Student: What is the target, and where does the nanobody sit on it?

Tutor: It is a DUF3471 domain-containing protein from Spirosomataceae. The site combines largely hydrophobic strand residues with loops of mixed character.

Student: Here is the target sequence: MKALFLSALLMYTSAAVSPVSAHNTPNQASAFITADDKELQQYAGTYTFTENGTFQKLTITVEKGELYGQVDSNESYKLVKQSEPDSYKSTSTYGSVYTFTRDPNTKAVTGFRMKIMDYNLEGKKDKQ

And the starting nanobody: QVQLVESGGGLVQAGGSLRLSCAASRRTVLIAVMAWFRQAPGKEREFVAKIFWLSGTTTYGDSVKGRFTISRDKGKNTVYLQMDSLKPEDTAVYYCAALSLRSLFSDNVEYDYWGQGTQVTVSS

Predicted structure:
Amino acid sequence: MKALFLSALLMYTSAAVSPVSAHNTPNQASAFITADDKELQQYAGTYTFTENGTFQKLTITVEKGELYGQVDSNESYKLVKQSEPDSYKSTSTYGSVYTFTRDPNTKAVTGFRMKIMDYNLEGKKDKQ
Amino acid sequence: QVQLVESGGGLVQAGGSLRLSCAASRRTVLIAVMAWFRQAPGKEREFVAKIFWLSGTTTYGDSVKGRFTISRDKGKNTVYLQMDSLKPEDTAVYYCAALSLRSLFSDNVEYDYWGQGTQVTVSS
């Protein structure tokens, strides 16, 4: 449809109304990824636990400005930013605390430490 | 994989004491909590006490507070239940249970491992 017909609508959206109009496709809301989402993407990906006999994989995802963590094939839980750098607490019942680790030179996220019930576990980010 | 074996049950007079032990063997998974439950004939299983494995933090059922003490020895992979001031109402089969660290990530947290039980009988 022509932009011309929507000229007033566009200016205004109109676009202001237009969150609905702009949503001709189901996922247009994702176009509003904030700077926070981009910052959180540095943590996203899969990680492999150092051998511990219990856990194998951690999956970190970003959804609507929030981090989510999934251990193995269990439920995914929101991770809430803590006051310490790179630190997040799971909203699961017993609340594991993740501290992401970085390469000291590149500052890239390379792994994690996880504290749960006074156990301290760790792992490395999988190569992409 | 955890195998739990209780011991220390028996017959004791009211007012007496017993100490139960539960040895955990074949530990291939991390354990979060060890607990004691009991079940008298015709009754539902009752929570008695639990201990968080690493911290040593304890919680007790109301009917046993002040009389029973749960403890553990991490080196022996063993949890204990010291039962003092025993009453006839304490007569039951006592079960040891363990909650794995893995189970904390499920929607329905239930103890994963159970012992076969040890009988405690308190006579008046």

How should I read the results?

Tutor: Every structure and binding verdict here comes from computation, not experiment. Numbering is sequential along each chain, without an antibody scheme. Each mutant is compared with the parent sequence, the best design up to that point.

Student: What does W53F do in CDR2?

Tutor: The mutant ranks lower. The binder's Trp53 only grazes target Tyr119, yet with phenylalanine the model cannot place the nanobody reliably. So faint a contact does not explain the loss.

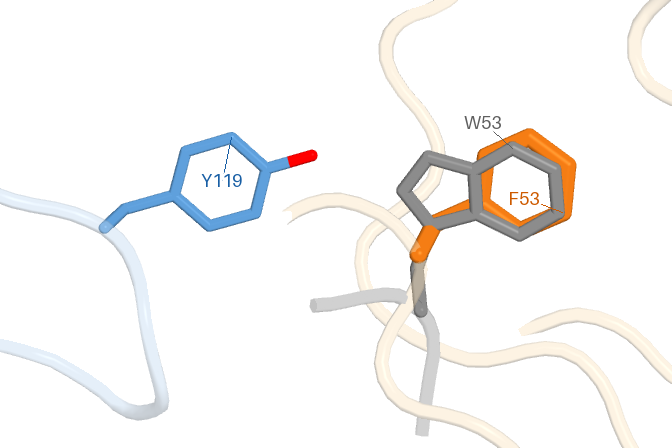
W53F beside target Tyr119, with the old side chain in gray, the new one in orange and the target in blue. Only one of the repeated predictions is pictured each time, with dashes for its possible hydrogen bonds; the discussion ignores those that don't recur across predictions.

Student: And A32H, in CDR1?

Tutor: Predicted binding is reduced. Ala32 lies just within reach of target Met117, and the histidine mutant has no trustworthy pose. Space may be too tight for a ring.

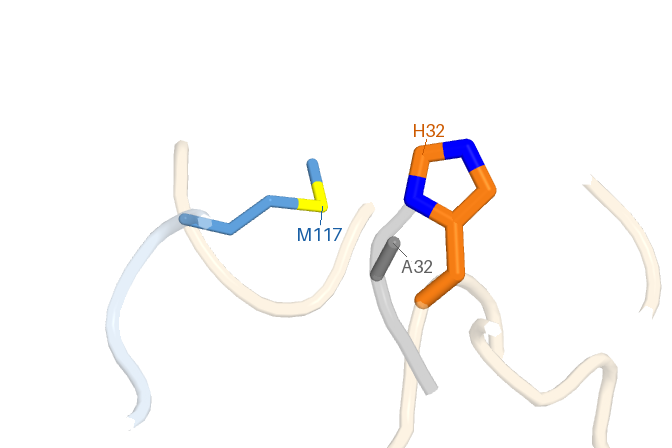
A32H beside target Met117.

Student: How does S55H in CDR2 fare?

Tutor: It is far less likely to bind, by the model. Ser55 brushes target Asp118, whereas histidine leaves the placement uncertain. A small side chain may fit better against this target loop.

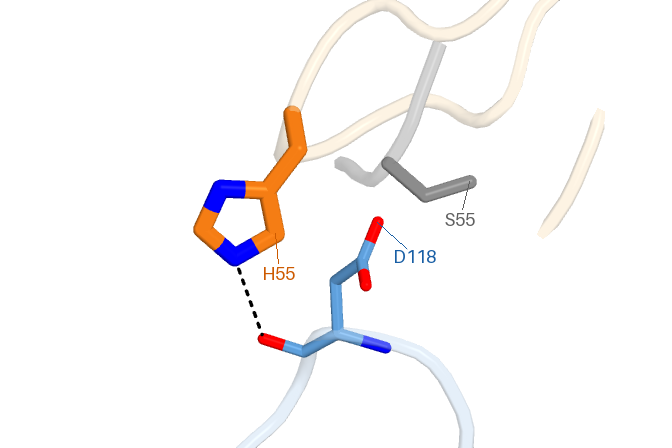
S55H beside target Asp118.

Student: What about its neighbor, L54F?

Tutor: It underperforms in silico. Leu54 rests against target Asp118 and Tyr119, and phenylalanine yields no convincing complex. Both side chains are hydrophobic, so size or shape is the likelier problem.

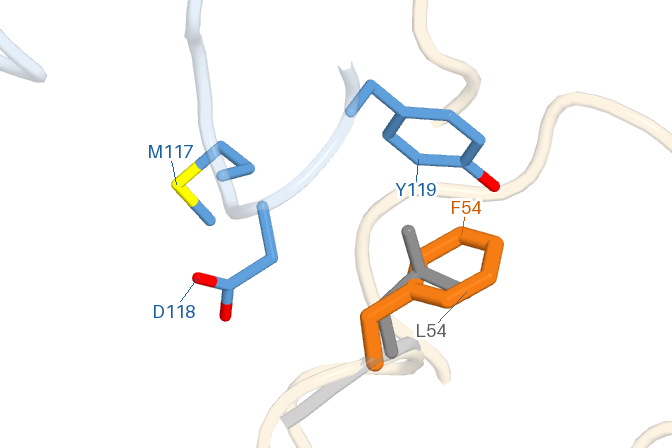
L54F laid onto the parent's pose, with target Met117, Asp118 and Tyr119.

Student: What happens with F52R, also in CDR2?

Tutor: Predicted binding is greatly improved, and this becomes the parent sequence. Phe52 lies against target Met117. Arginine keeps that contact and adds a salt bridge to target Asp118, while the binder's Phe105 gains contact with target Ser96. Arginine plausibly suits this spot because its hydrocarbon stem can cover methionine while its positive tip meets the adjacent acid.

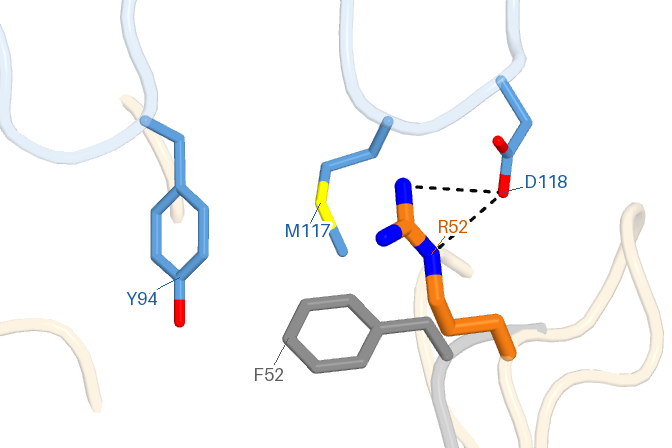
F52R with target Tyr94, Met117 and Asp118.

Student: And R52K at the same position?

Tutor: The calculation disfavors it. Lysine touches target Asp118 but has neither arginine's salt bridge nor its Met117 contact. The binder's Ala32 also leaves Met117, though Ser55 gains a backbone hydrogen bond with Asp118. Positive charge alone seems insufficient without arginine's reach and geometry.

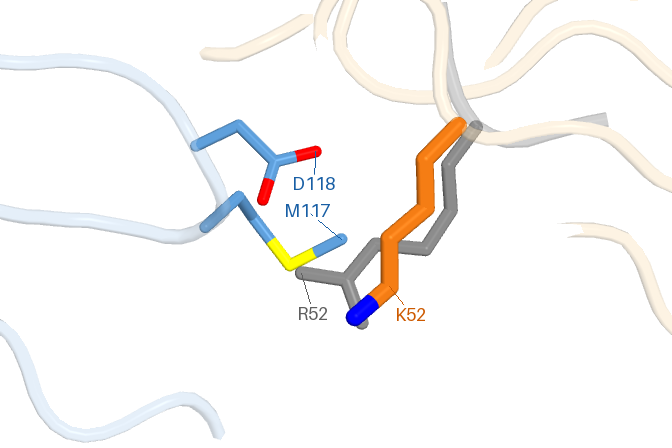
R52K with target Met117 and Asp118.

Student: What does T28L do in CDR1?

Tutor: It ranks far lower. Thr28 skims target Gly53 and Thr54, while leucine finds no lasting contact. The binder's Leu30 loses its backbone hydrogen bond with target Thr54 and its packing against Tyr119 and Leu121, although binder Asp107 gains contacts with target Tyr77. Threonine may help set the shape of CDR1.

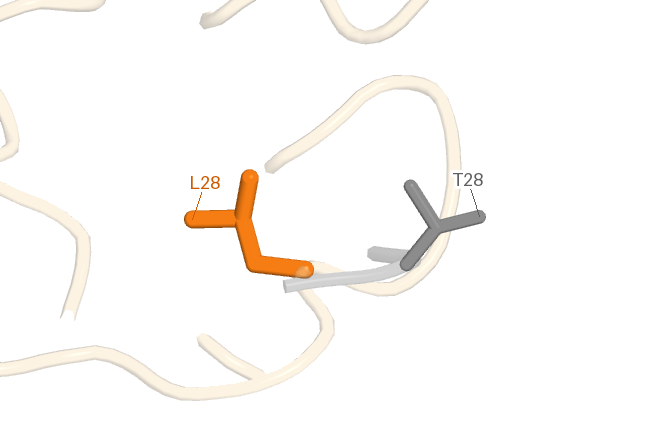
T28L with the old binder laid onto the new pose and no target residue near enough to draw.

Student: How about T28V?

Tutor: Predicted binding is reduced. Valine makes no stable target contact either. The binder's Leu30 and Arg102 lose their hydrogen bonds with target Thr54, and Leu30 leaves target Leu121. Since valine nearly matches threonine in shape, the two mutants suggest that the hydroxyl matters.

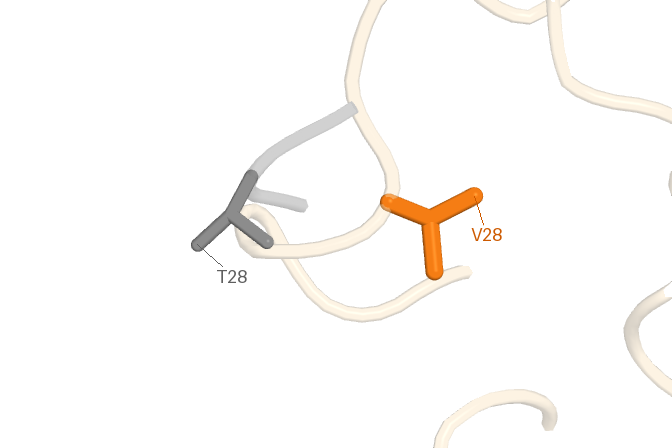
T28V with the old binder laid onto the new pose and no target residue in drawing range.

Student: What comes of D107G in CDR3?

Tutor: It is strongly disfavored by the calculation. Asp107 sits near the like-charged target Glu75, but also hydrogen-bonds to target Tyr77. Glycine holds no steady contact, and the pose shifts. The binder's Leu104 leaves target Ile116 and Phe105 leaves Ser96 and Met114, while Leu101 gains Met117. Losing a polar anchor and loosening the loop probably cost more than removing the repulsion saves.

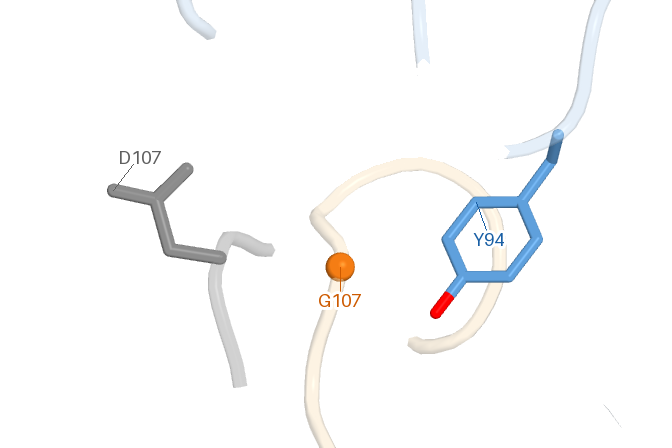
D107G with the old binder laid onto the new pose, near target Tyr94.

Student: And F105M, in the same loop?

Tutor: It outperforms the parent sequence in silico and is carried forward with F52R. Methionine retains phenylalanine's contacts with target Phe55, Val71, Asn74 and Ile116, giving up Ser96 and Met114. The binder's Asp107 gains packing and a backbone hydrogen bond with target Tyr77, plus a hydrogen bond to the Thr93 backbone. A flexible side chain may fill this hydrophobic patch while letting the rest of CDR3 settle.

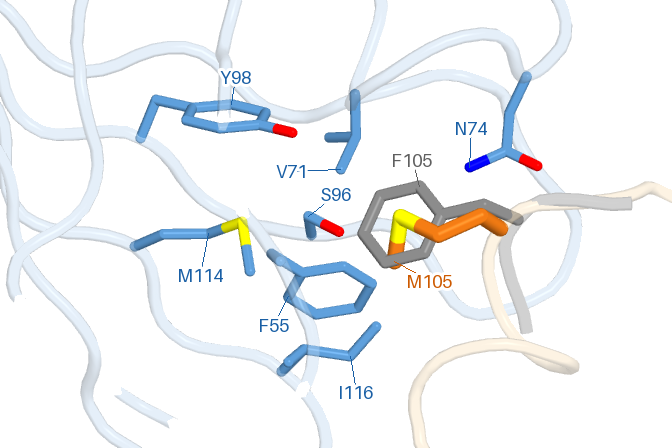
F105M among target Phe55, Val71, Asn74, Ser96, Tyr98, Met114 and Ile116.

Student: How does R102K in CDR3 compare?

Tutor: By the model, it is less likely to bind. Arg102 lightly touches target Gly53, Thr54 and Phe55, and lysine settles against Thr54. Nearby, the binder's Leu101 and Met105 gain contacts, but Leu104 loses target Ile116, Met105 loses Asn74, and Asp107 loses its backbone hydrogen bond with Tyr77. The cost may lie in this wider rearrangement.

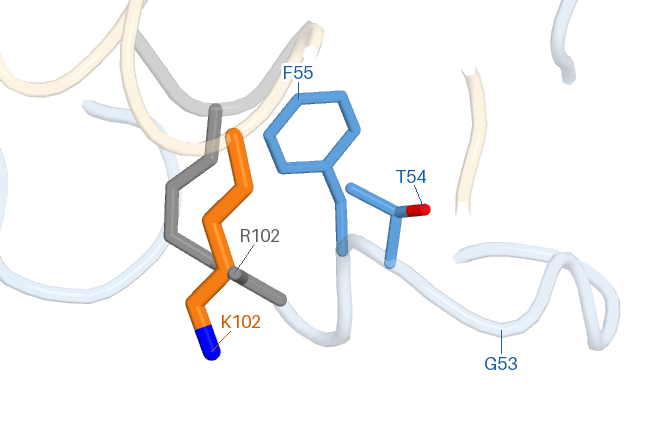
R102K with target Gly53, Thr54 and Phe55.

Student: What about I31R in CDR1?

Tutor: This mutant ranks lower. Either residue makes a backbone hydrogen bond with target Tyr119. The binder's Arg102 gains contact with target Phe55 and a salt bridge to Asp72, while Met105 trades target Asn74 for Ser96. These contacts do not account for the drop.

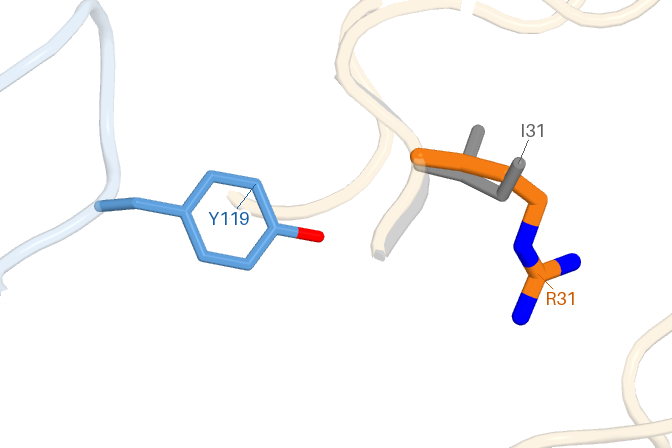
I31R beside target Tyr119.

Student: And L30P next door?

Tutor: Predicted binding is essentially unchanged, so the parent sequence keeps leucine. Proline still meets target Tyr119 but loses Leu121 and Thr54, including the backbone hydrogen bond. Other contacts reshuffle: target Met117, for example, gains the binder's Val33 and loses Ala32 and Arg52. Gains and losses may roughly cancel.

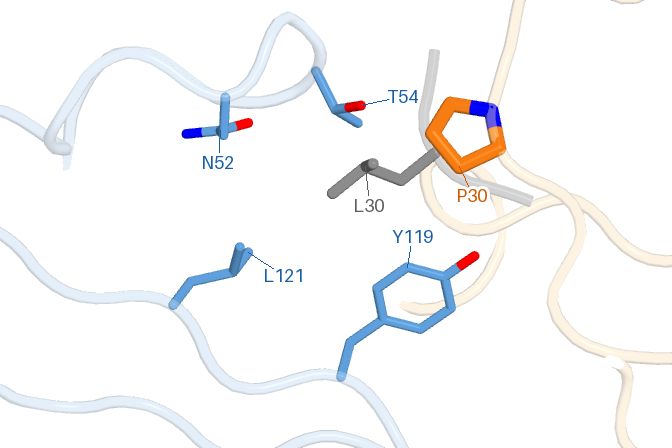
L30P with target Asn52, Thr54, Tyr119 and Leu121.

Student: What does R52I do in CDR2?

Tutor: It underperforms in silico. Isoleucine only grazes target Asp118, with no salt bridge or Met117 packing. The binder's Leu30 loses target Thr54 and Ala32 loses Met117, and new contacts from binder Val33, Ser55 and Leu99 apparently do not compensate. This again suggests that arginine's value lies in serving both the methionine and the acid.

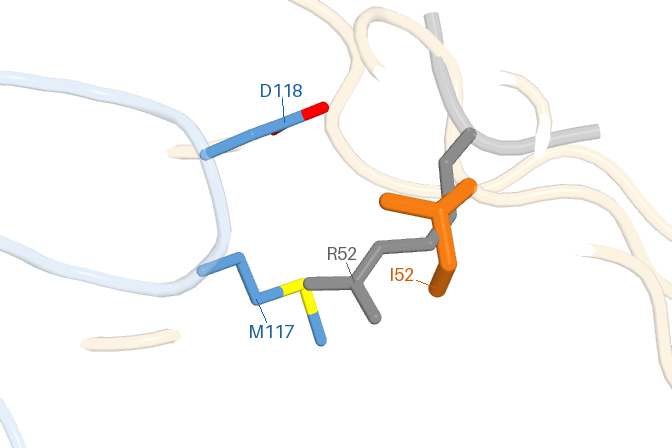
R52I with target Met117 and Asp118.

Student: How does L104V in CDR3 fare?

Tutor: It ranks higher and is kept. Like leucine, valine nestles against target Tyr94, Ile116 and Met117. The binder's Met105 trades target Asn74 for Met114, while Ser106 and Asp107 gain hydrogen bonds to target Asn74 and Tyr77, respectively. The shorter side chain may let CDR3 seat better, even though binder Leu30 loses its hold on target Thr54.

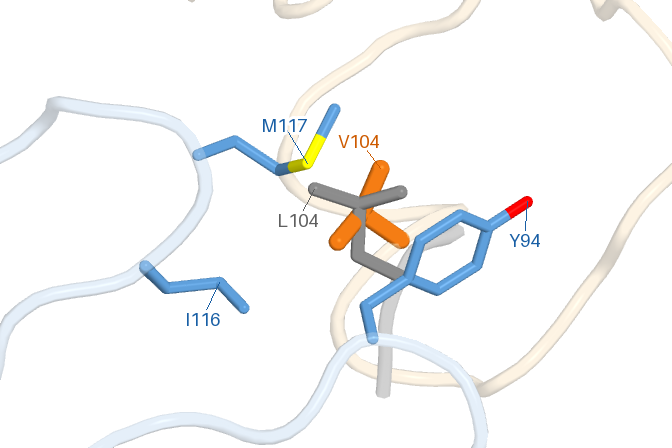
L104V with target Tyr94, Ile116 and Met117.

Student: Which design is best overall?

Tutor: The one carrying F52R, L104V and F105M. It ranks far higher than the start, and its interface is predicted with confidence. Its sequence is: QVQLVESGGGLVQAGGSLRLSCAASRRTVLIAVMAWFRQAPGKEREFVAKIRWLSGTTTYGDSVKGRFTISRDKGKNTVYLQMDSLKPEDTAVYYCAALSLRSVMSDNVEYDYWGQGTQVTVSS

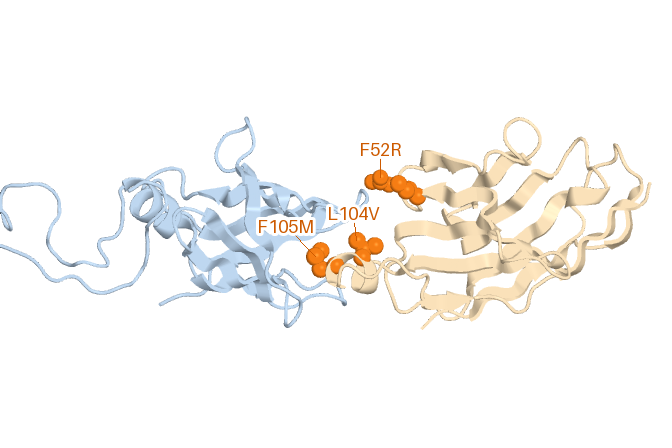
The whole final complex, with the target in pale blue, the binder in pale orange and side chains that differ from the start as orange spheres.

Student: So what does this target want from a binder?

Tutor: The predictions favor a hydrophobic CDR3 center, with Leu101, a compact Val104 and a flexible Met105 together covering target Phe55, Val71, Tyr94, Met114, Ile116, Met117 and Tyr119. In CDR2 they favor arginine at 52, spanning target Met117 and Asp118, alongside Leu54 and a small Ser55.

Polar contacts surround that center. The binder's Arg102 bonds to the backbone of target Thr54, Ser106 to Asn74, and Asp107 to Tyr77 and Thr93, while Ile31 makes a backbone hydrogen bond with Tyr119. Binder position 30 tolerates proline.

The calculation disfavors histidine at binder positions 32 and 55, phenylalanine at 53 and 54, lysine or isoleucine at 52, lysine at 102, arginine at 31, and glycine at 107. It also disfavors leucine or valine at 28, so a residue that hardly meets the target is not necessarily free to change.